Fitting a nanobody to acyl carrier protein

The surface this nanobody covers on acyl carrier protein is mostly helical, with a hydrophobic patch bordered by negatively charged glutamates. Each candidate below makes one swap in the parent, the best design so far. All structures and binding outcomes are computed, with nothing measured at the bench.

Target sequence: MSDQIFQRVKQIIVKQLGVDEDKVTLEARFIDDLGADSLDTVEVVMAFEEEFGCEISDDASQKIMSVQDAVSFLSENATK

Starting nanobody: EVQLVESGGGQVETGGSLRLSCQASGSTFSSYSMAWFRQRPGKEREFVATIKSDTGRITYGSSVKGRFTISRDNAKSTVYLQMNSLKPEDTAVYYCYAYTFDDKSWGQGTQVTVSS

This is the structural model for those sequences.
Amino acid sequence: MSDQIFQRVKQIIVKQLGVDEDKVTLEARFIDDLGADSLDTVEVVMAFEEEFGCEISDDASQKIMSVQDAVSFLSENATK
Amino acid sequence: EVQLVESGGGQVETGGSLRLSCQASGSTFSSYSMAWFRQRPGKEREFVATIKSDTGRITYGSSVKGRFTISRDNAKSTVYLQMNSLKPEDTAVYYCYAYTFDDKSWGQGTQVTVSS
Repeated sequence: MSDQIFQRVKQIIVKQLGVDEDKVTLEARFIDDLGADSLDTVEVVMAFEEEFGCEISDDASQKIMSVQDAVSFLSENATK
Repeated sequence: EVQLVESGGGQVETGGSLRLSCQASGSTFSSYSMAWFRQRPGKEREFVATIKSDTGRITYGSSVKGRFTISRDNAKSTVYLQMNSLKPEDTAVYYCYAYTFDDKSWGQGTQVTVSS
């Protein structure tokens, strides 16, 4: 379950940020490790919402700083 | 790939209104979620509003909530941004943005200037 979500999350991050797949680990942080800027993080969150069929509030998105954070949130909230 | 062209920008006095339009071409518009972003002088591009393709769900940035309204007309392949109660702080280049989970496209931008 979480591994399937992780793989889907990883593919979105690779596409949206243009990073190598092997850099997308659960511990990787969007800004510090994957080179995202503030616009990138908004775009990535919007892509997560689209793929997983859920809403990610402003408050929730502020708490999503690493790949693990995203996987944990989407595991609890995905409808697709 | 979808191509986007914004229009409707211009100069308006504080308290005024403008309606922006963004015309899409080159792809199936109805499958894209649509958004507006803006870039104020000296600032990074920031989120303004989005309208989802599948649910129609609408979300606004906190600085524009209650004043701006996003809408879409799939038959015309067009997204709109109705901007009311404009403030000088709303002066920016406004960009249309189309996205799916694995694709994205930006418009060229349209200038909005709000004078005091």

Numbering runs sequentially along each chain, without an antibody scheme. At the start, the binder's framework covers target Leu39, Val42 and Met46, while its binding loops, CDR1 to CDR3, meet the glutamates.

Would p.Phe101Ser, in CDR3, compromise the binder's hold? Prediction: unlikely; the hold probably tightens greatly. Phenylalanine rests against target Glu51, whereas serine hydrogen-bonds to it and also touches target Glu50. A small hydroxyl plausibly suits this acidic spot better than a greasy ring. Elsewhere, binder Trp106 replaces Tyr97 as a hydrogen-bond partner of target Glu43. This candidate becomes the parent.

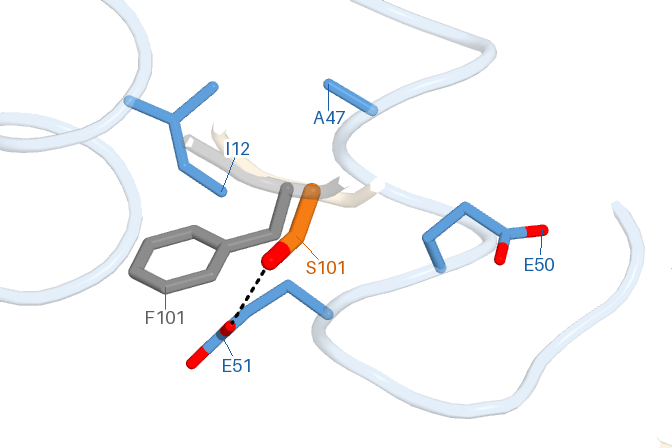
The p.Phe101Ser swap, with the old side chain gray, the new one orange, and target Ile12, Ala47, Glu50 and Glu51 blue. Here and below, any dashes link polar atoms that lie close in one sampled model; some don't hold up in repeat predictions, and the text doesn't count them.

Where does p.Tyr97Met, in CDR3, stand relative to the parent? Prediction: about level. Methionine keeps tyrosine's contact with target Met46 but loses target Glu43, which also loses its hydrogen bond to binder Trp106. Hydrophobic contact may be what matters here. The parent stays.

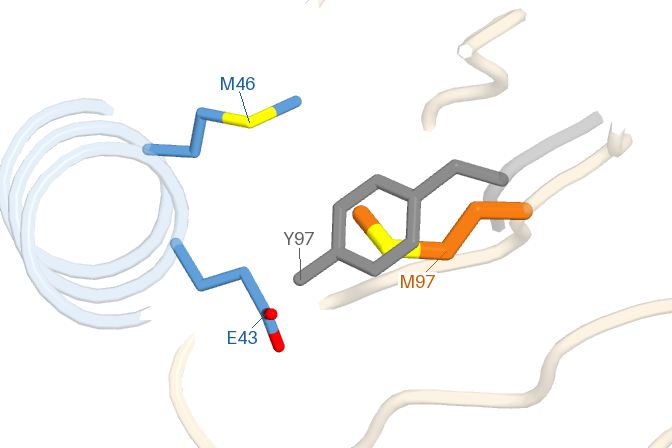
The p.Tyr97Met swap beside target Glu43 and Met46.

Which binds more strongly, p.Ser101Ile or the parent? Prediction: the parent, by far. The candidate cannot be placed reliably on the target, so its contacts are unknown. Isoleucine adds bulk and lacks the hydroxyl that bonds to target Glu51, and either could hurt.

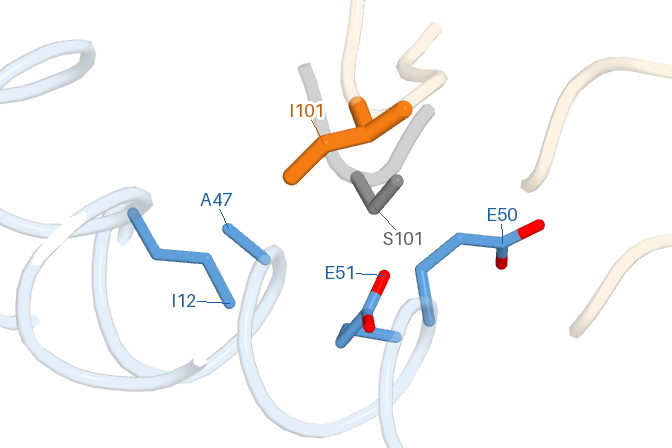
The p.Ser101Ile swap near target Glu50 and Glu51.

How does p.Tyr99Lys, in CDR3, compare with the parent in affinity? Prediction: it falls far short. Tyrosine lies against target Met46 and Glu50, while the lysine candidate yields no trustworthy complex. Positive charge apparently cannot replace the broad ring, even on an acidic surface.

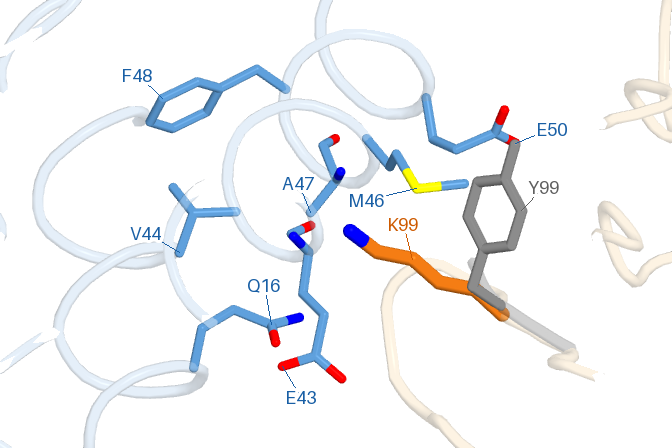
The p.Tyr99Lys swap overlaid on the parent's pose, near target Glu43, Met46 and Glu50.

Would p.Ser101Thr loosen the hold? Prediction: yes, it probably would. Threonine still touches target Glu51, but loses serine's hydrogen bond to it and the contact with target Glu50. Its extra methyl may keep the hydroxyl from lining up. Binder Asp54 also ends up near the like-charged Glu50.

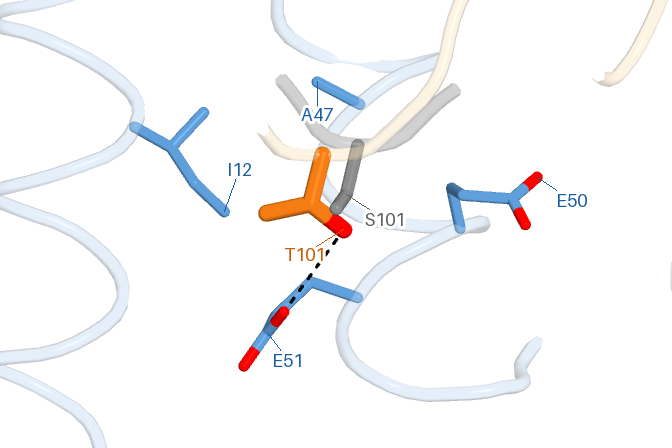
The p.Ser101Thr swap near target Glu50 and Glu51.

Where does p.Lys52Leu, in CDR2, stand in binding? Prediction: behind the parent. Lysine forms salt bridges with target Glu49 and Glu50, whereas leucine only grazes the latter. Binder Ser53 gains a hydrogen bond to that glutamate, but this seemingly cannot offset the missing charge pairs and the hydrogen bonds lost to target Lys15 and Gln16.

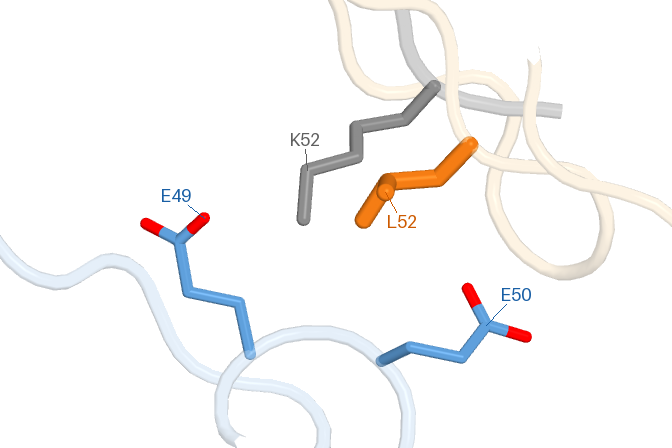
The p.Lys52Leu swap beside target Glu49 and Glu50.

Between the parent and p.Asp54Glu, in CDR2, which is the stronger binder? Prediction: the candidate appears stronger. The parent's aspartate hardly reaches target Lys80, while glutamate forms a salt bridge with it, probably thanks to its extra carbon. Although binder Lys52 loses its bridge to target Glu50, this becomes the parent, carrying Ser101 and Glu54.

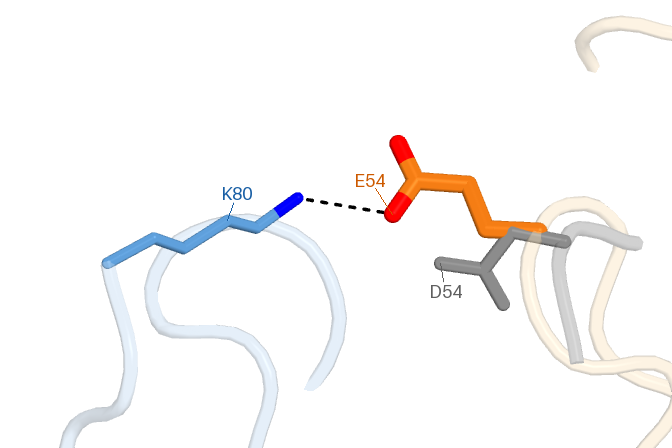
The p.Asp54Glu swap beside target Lys80.

How does the affinity of p.Ser101Tyr compare with the new parent's? Prediction: it falls far short. No dependable bound arrangement emerges. Tyrosine has a hydroxyl, but at the end of a large ring it presumably cannot reproduce serine's bond to target Glu51.

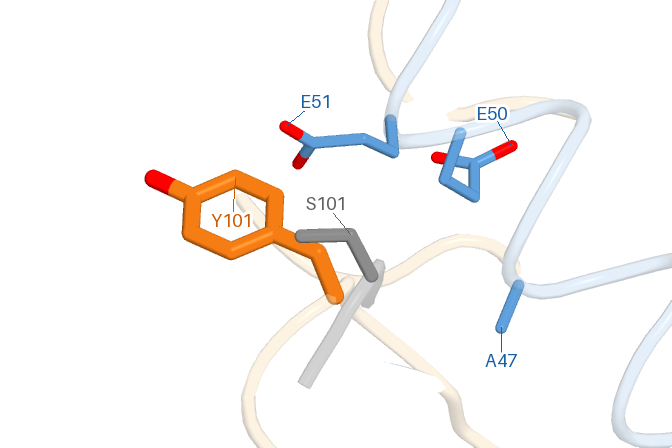
The p.Ser101Tyr swap overlaid on the parent's pose, near target Ala47, Glu50 and Glu51.

Is p.Ser101Gln likely to weaken the grip? Prediction: yes, severely. Serine's contacts with target Glu50 and Glu51 give way to a complex too uncertain to read. Glutamine can donate hydrogen bonds, so polarity alone seems insufficient here.

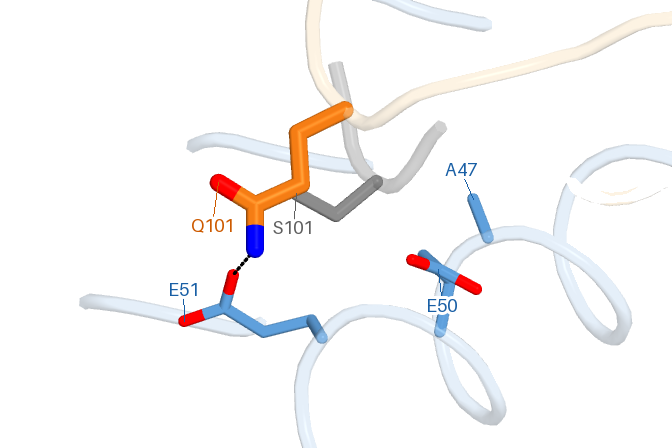
The p.Ser101Gln swap near target Ala47, Glu50 and Glu51.

Where does p.Ser101Leu land relative to the parent? Prediction: far behind, again without a reliable placement. Leucine offers target Glu51 no side-chain hydrogen bond, and like every other alternative tried here it is larger than serine, suggesting limited room.

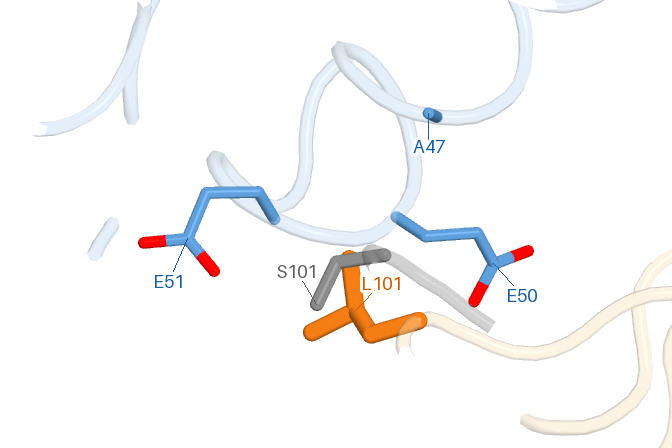
The p.Ser101Leu swap near target Ala47, Glu50 and Glu51.

Which holds the target better, the parent or the CDR3 swap p.Thr100Asp? Prediction: the parent, by a wide margin. Both side chains merely brush target Ala47 and Glu50. Aspartate also skims target Gln16, against which binder Lys104 no longer packs. These small shifts do not explain so large a drop.

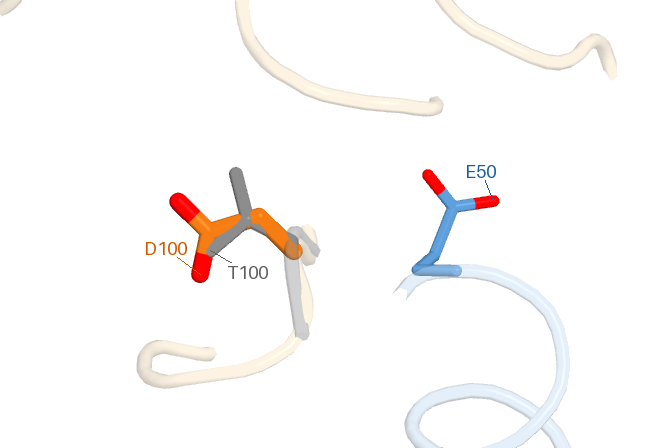
The p.Thr100Asp swap beside target Glu50.

How does p.Thr100Phe compare in affinity? Prediction: it falls far below the parent, with no credible bound structure. Since threonine scarcely meets the target, its role may be to support the loop's shape.

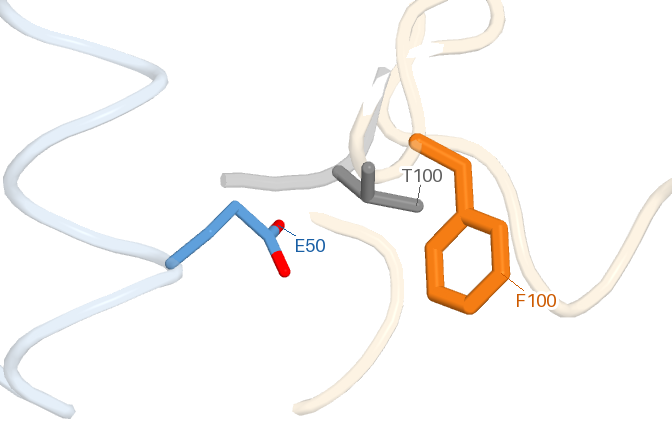
The p.Thr100Phe swap beside target Glu50.

Would p.Arg57Tyr, in CDR2, compromise the hold? Prediction: unlikely; it probably stays about the same. Tyrosine lies against target Glu55 as arginine does, but gives up the salt bridge, suggesting that this charge pair is dispensable. The parent keeps arginine.

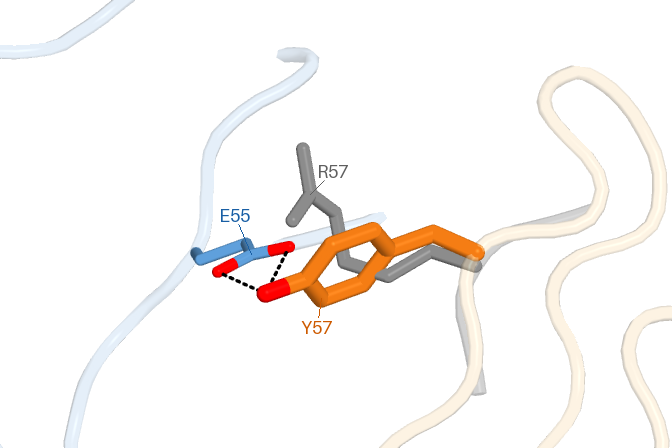
The p.Arg57Tyr swap beside target Glu55.

Where does p.Ser33Gly, in CDR1, stand against the parent? Prediction: far behind. Glycine loses serine's hydrogen bond to target Glu50 and may make the loop more flexible. Binder Ser53 picks up hydrogen bonds to that glutamate, apparently without compensating, while binder Ser101, Lys104 and Trp106 all lose some contact.

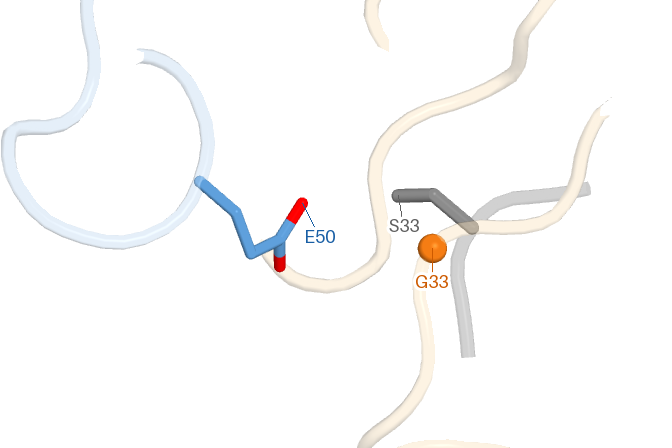
The p.Ser33Gly swap beside target Glu50.

Which binds more strongly, the parent or p.Asp102Met, in CDR3? Prediction: the candidate appears much stronger. Aspartate only grazes target Lys15, whereas methionine settles against both Lys15 and target Ile12. Its flexible, nonpolar chain plausibly suits isoleucine and the hydrocarbon stem of lysine. Binder Lys52 also regains its bridge to target Glu50. This candidate becomes the parent.

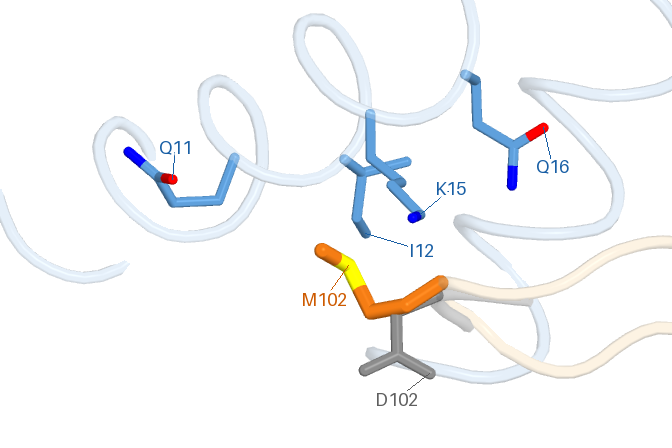
The p.Asp102Met swap near target Gln11, Ile12, Lys15 and Gln16.

How does p.Thr100Lys compare with this parent in affinity? Prediction: it falls far short. Threonine lightly touches target Gln16, Ala47 and Glu50; lysine just skims Glu50, forming no salt bridge. Binder Lys52 loses its own bridge there, and binder Phe47 and Lys104 lose packing. As with aspartate and phenylalanine, a disturbed loop could be responsible.

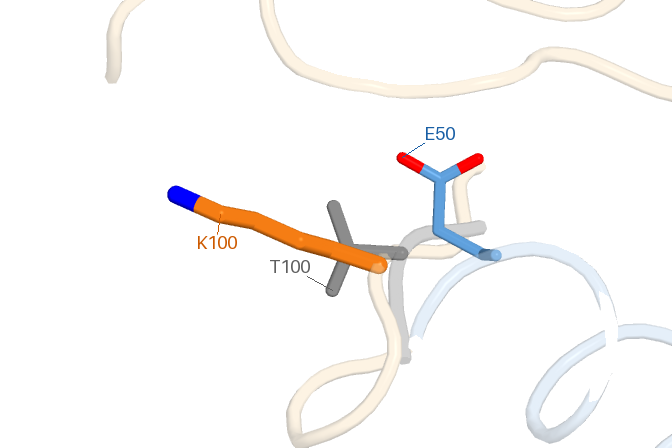
The p.Thr100Lys swap beside target Glu50.

The best design overall combines p.Asp54Glu, p.Phe101Ser and p.Asp102Met. It has a confidently modelled interface and is predicted to bind far better than the starting nanobody.

Final sequence: EVQLVESGGGQVETGGSLRLSCQASGSTFSSYSMAWFRQRPGKEREFVATIKSETGRITYGSSVKGRFTISRDNAKSTVYLQMNSLKPEDTAVYYCYAYTSMDKSWGQGTQVTVSS

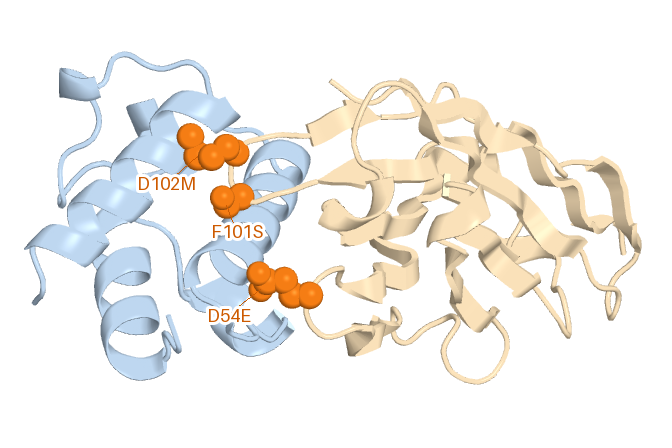
The final complex, with the target pale blue, the binder pale orange and the side chains that differ from the start as orange spheres.

For this target, the predictions favor hydrophobic packing surrounded by well-placed polar partners. Binder Phe37, Phe47, Tyr97, Tyr99 and Trp106 cover the patch formed by target Leu39, Val42 and Met46, though no swap tests the framework residues. On the binder, the preferred choices are serines at 33 and 101 to hydrogen-bond with target Glu50 and Glu51, lysine at 52 for the nearby glutamates, glutamate at 54 to reach target Lys80, and methionine at 102 against target Ile12 and Lys15.

Binder positions 57 and 97 appear to tolerate swaps that retain packing. The predictions argue against anything larger than serine at 101, replacing Thr100, or removing the hydroxyl at 33, the charge at 52 or the ring at 99. Acidic as the target is, they also disfavor adding lysine at 99 or 100: charge seems to help only where it can reach a partner.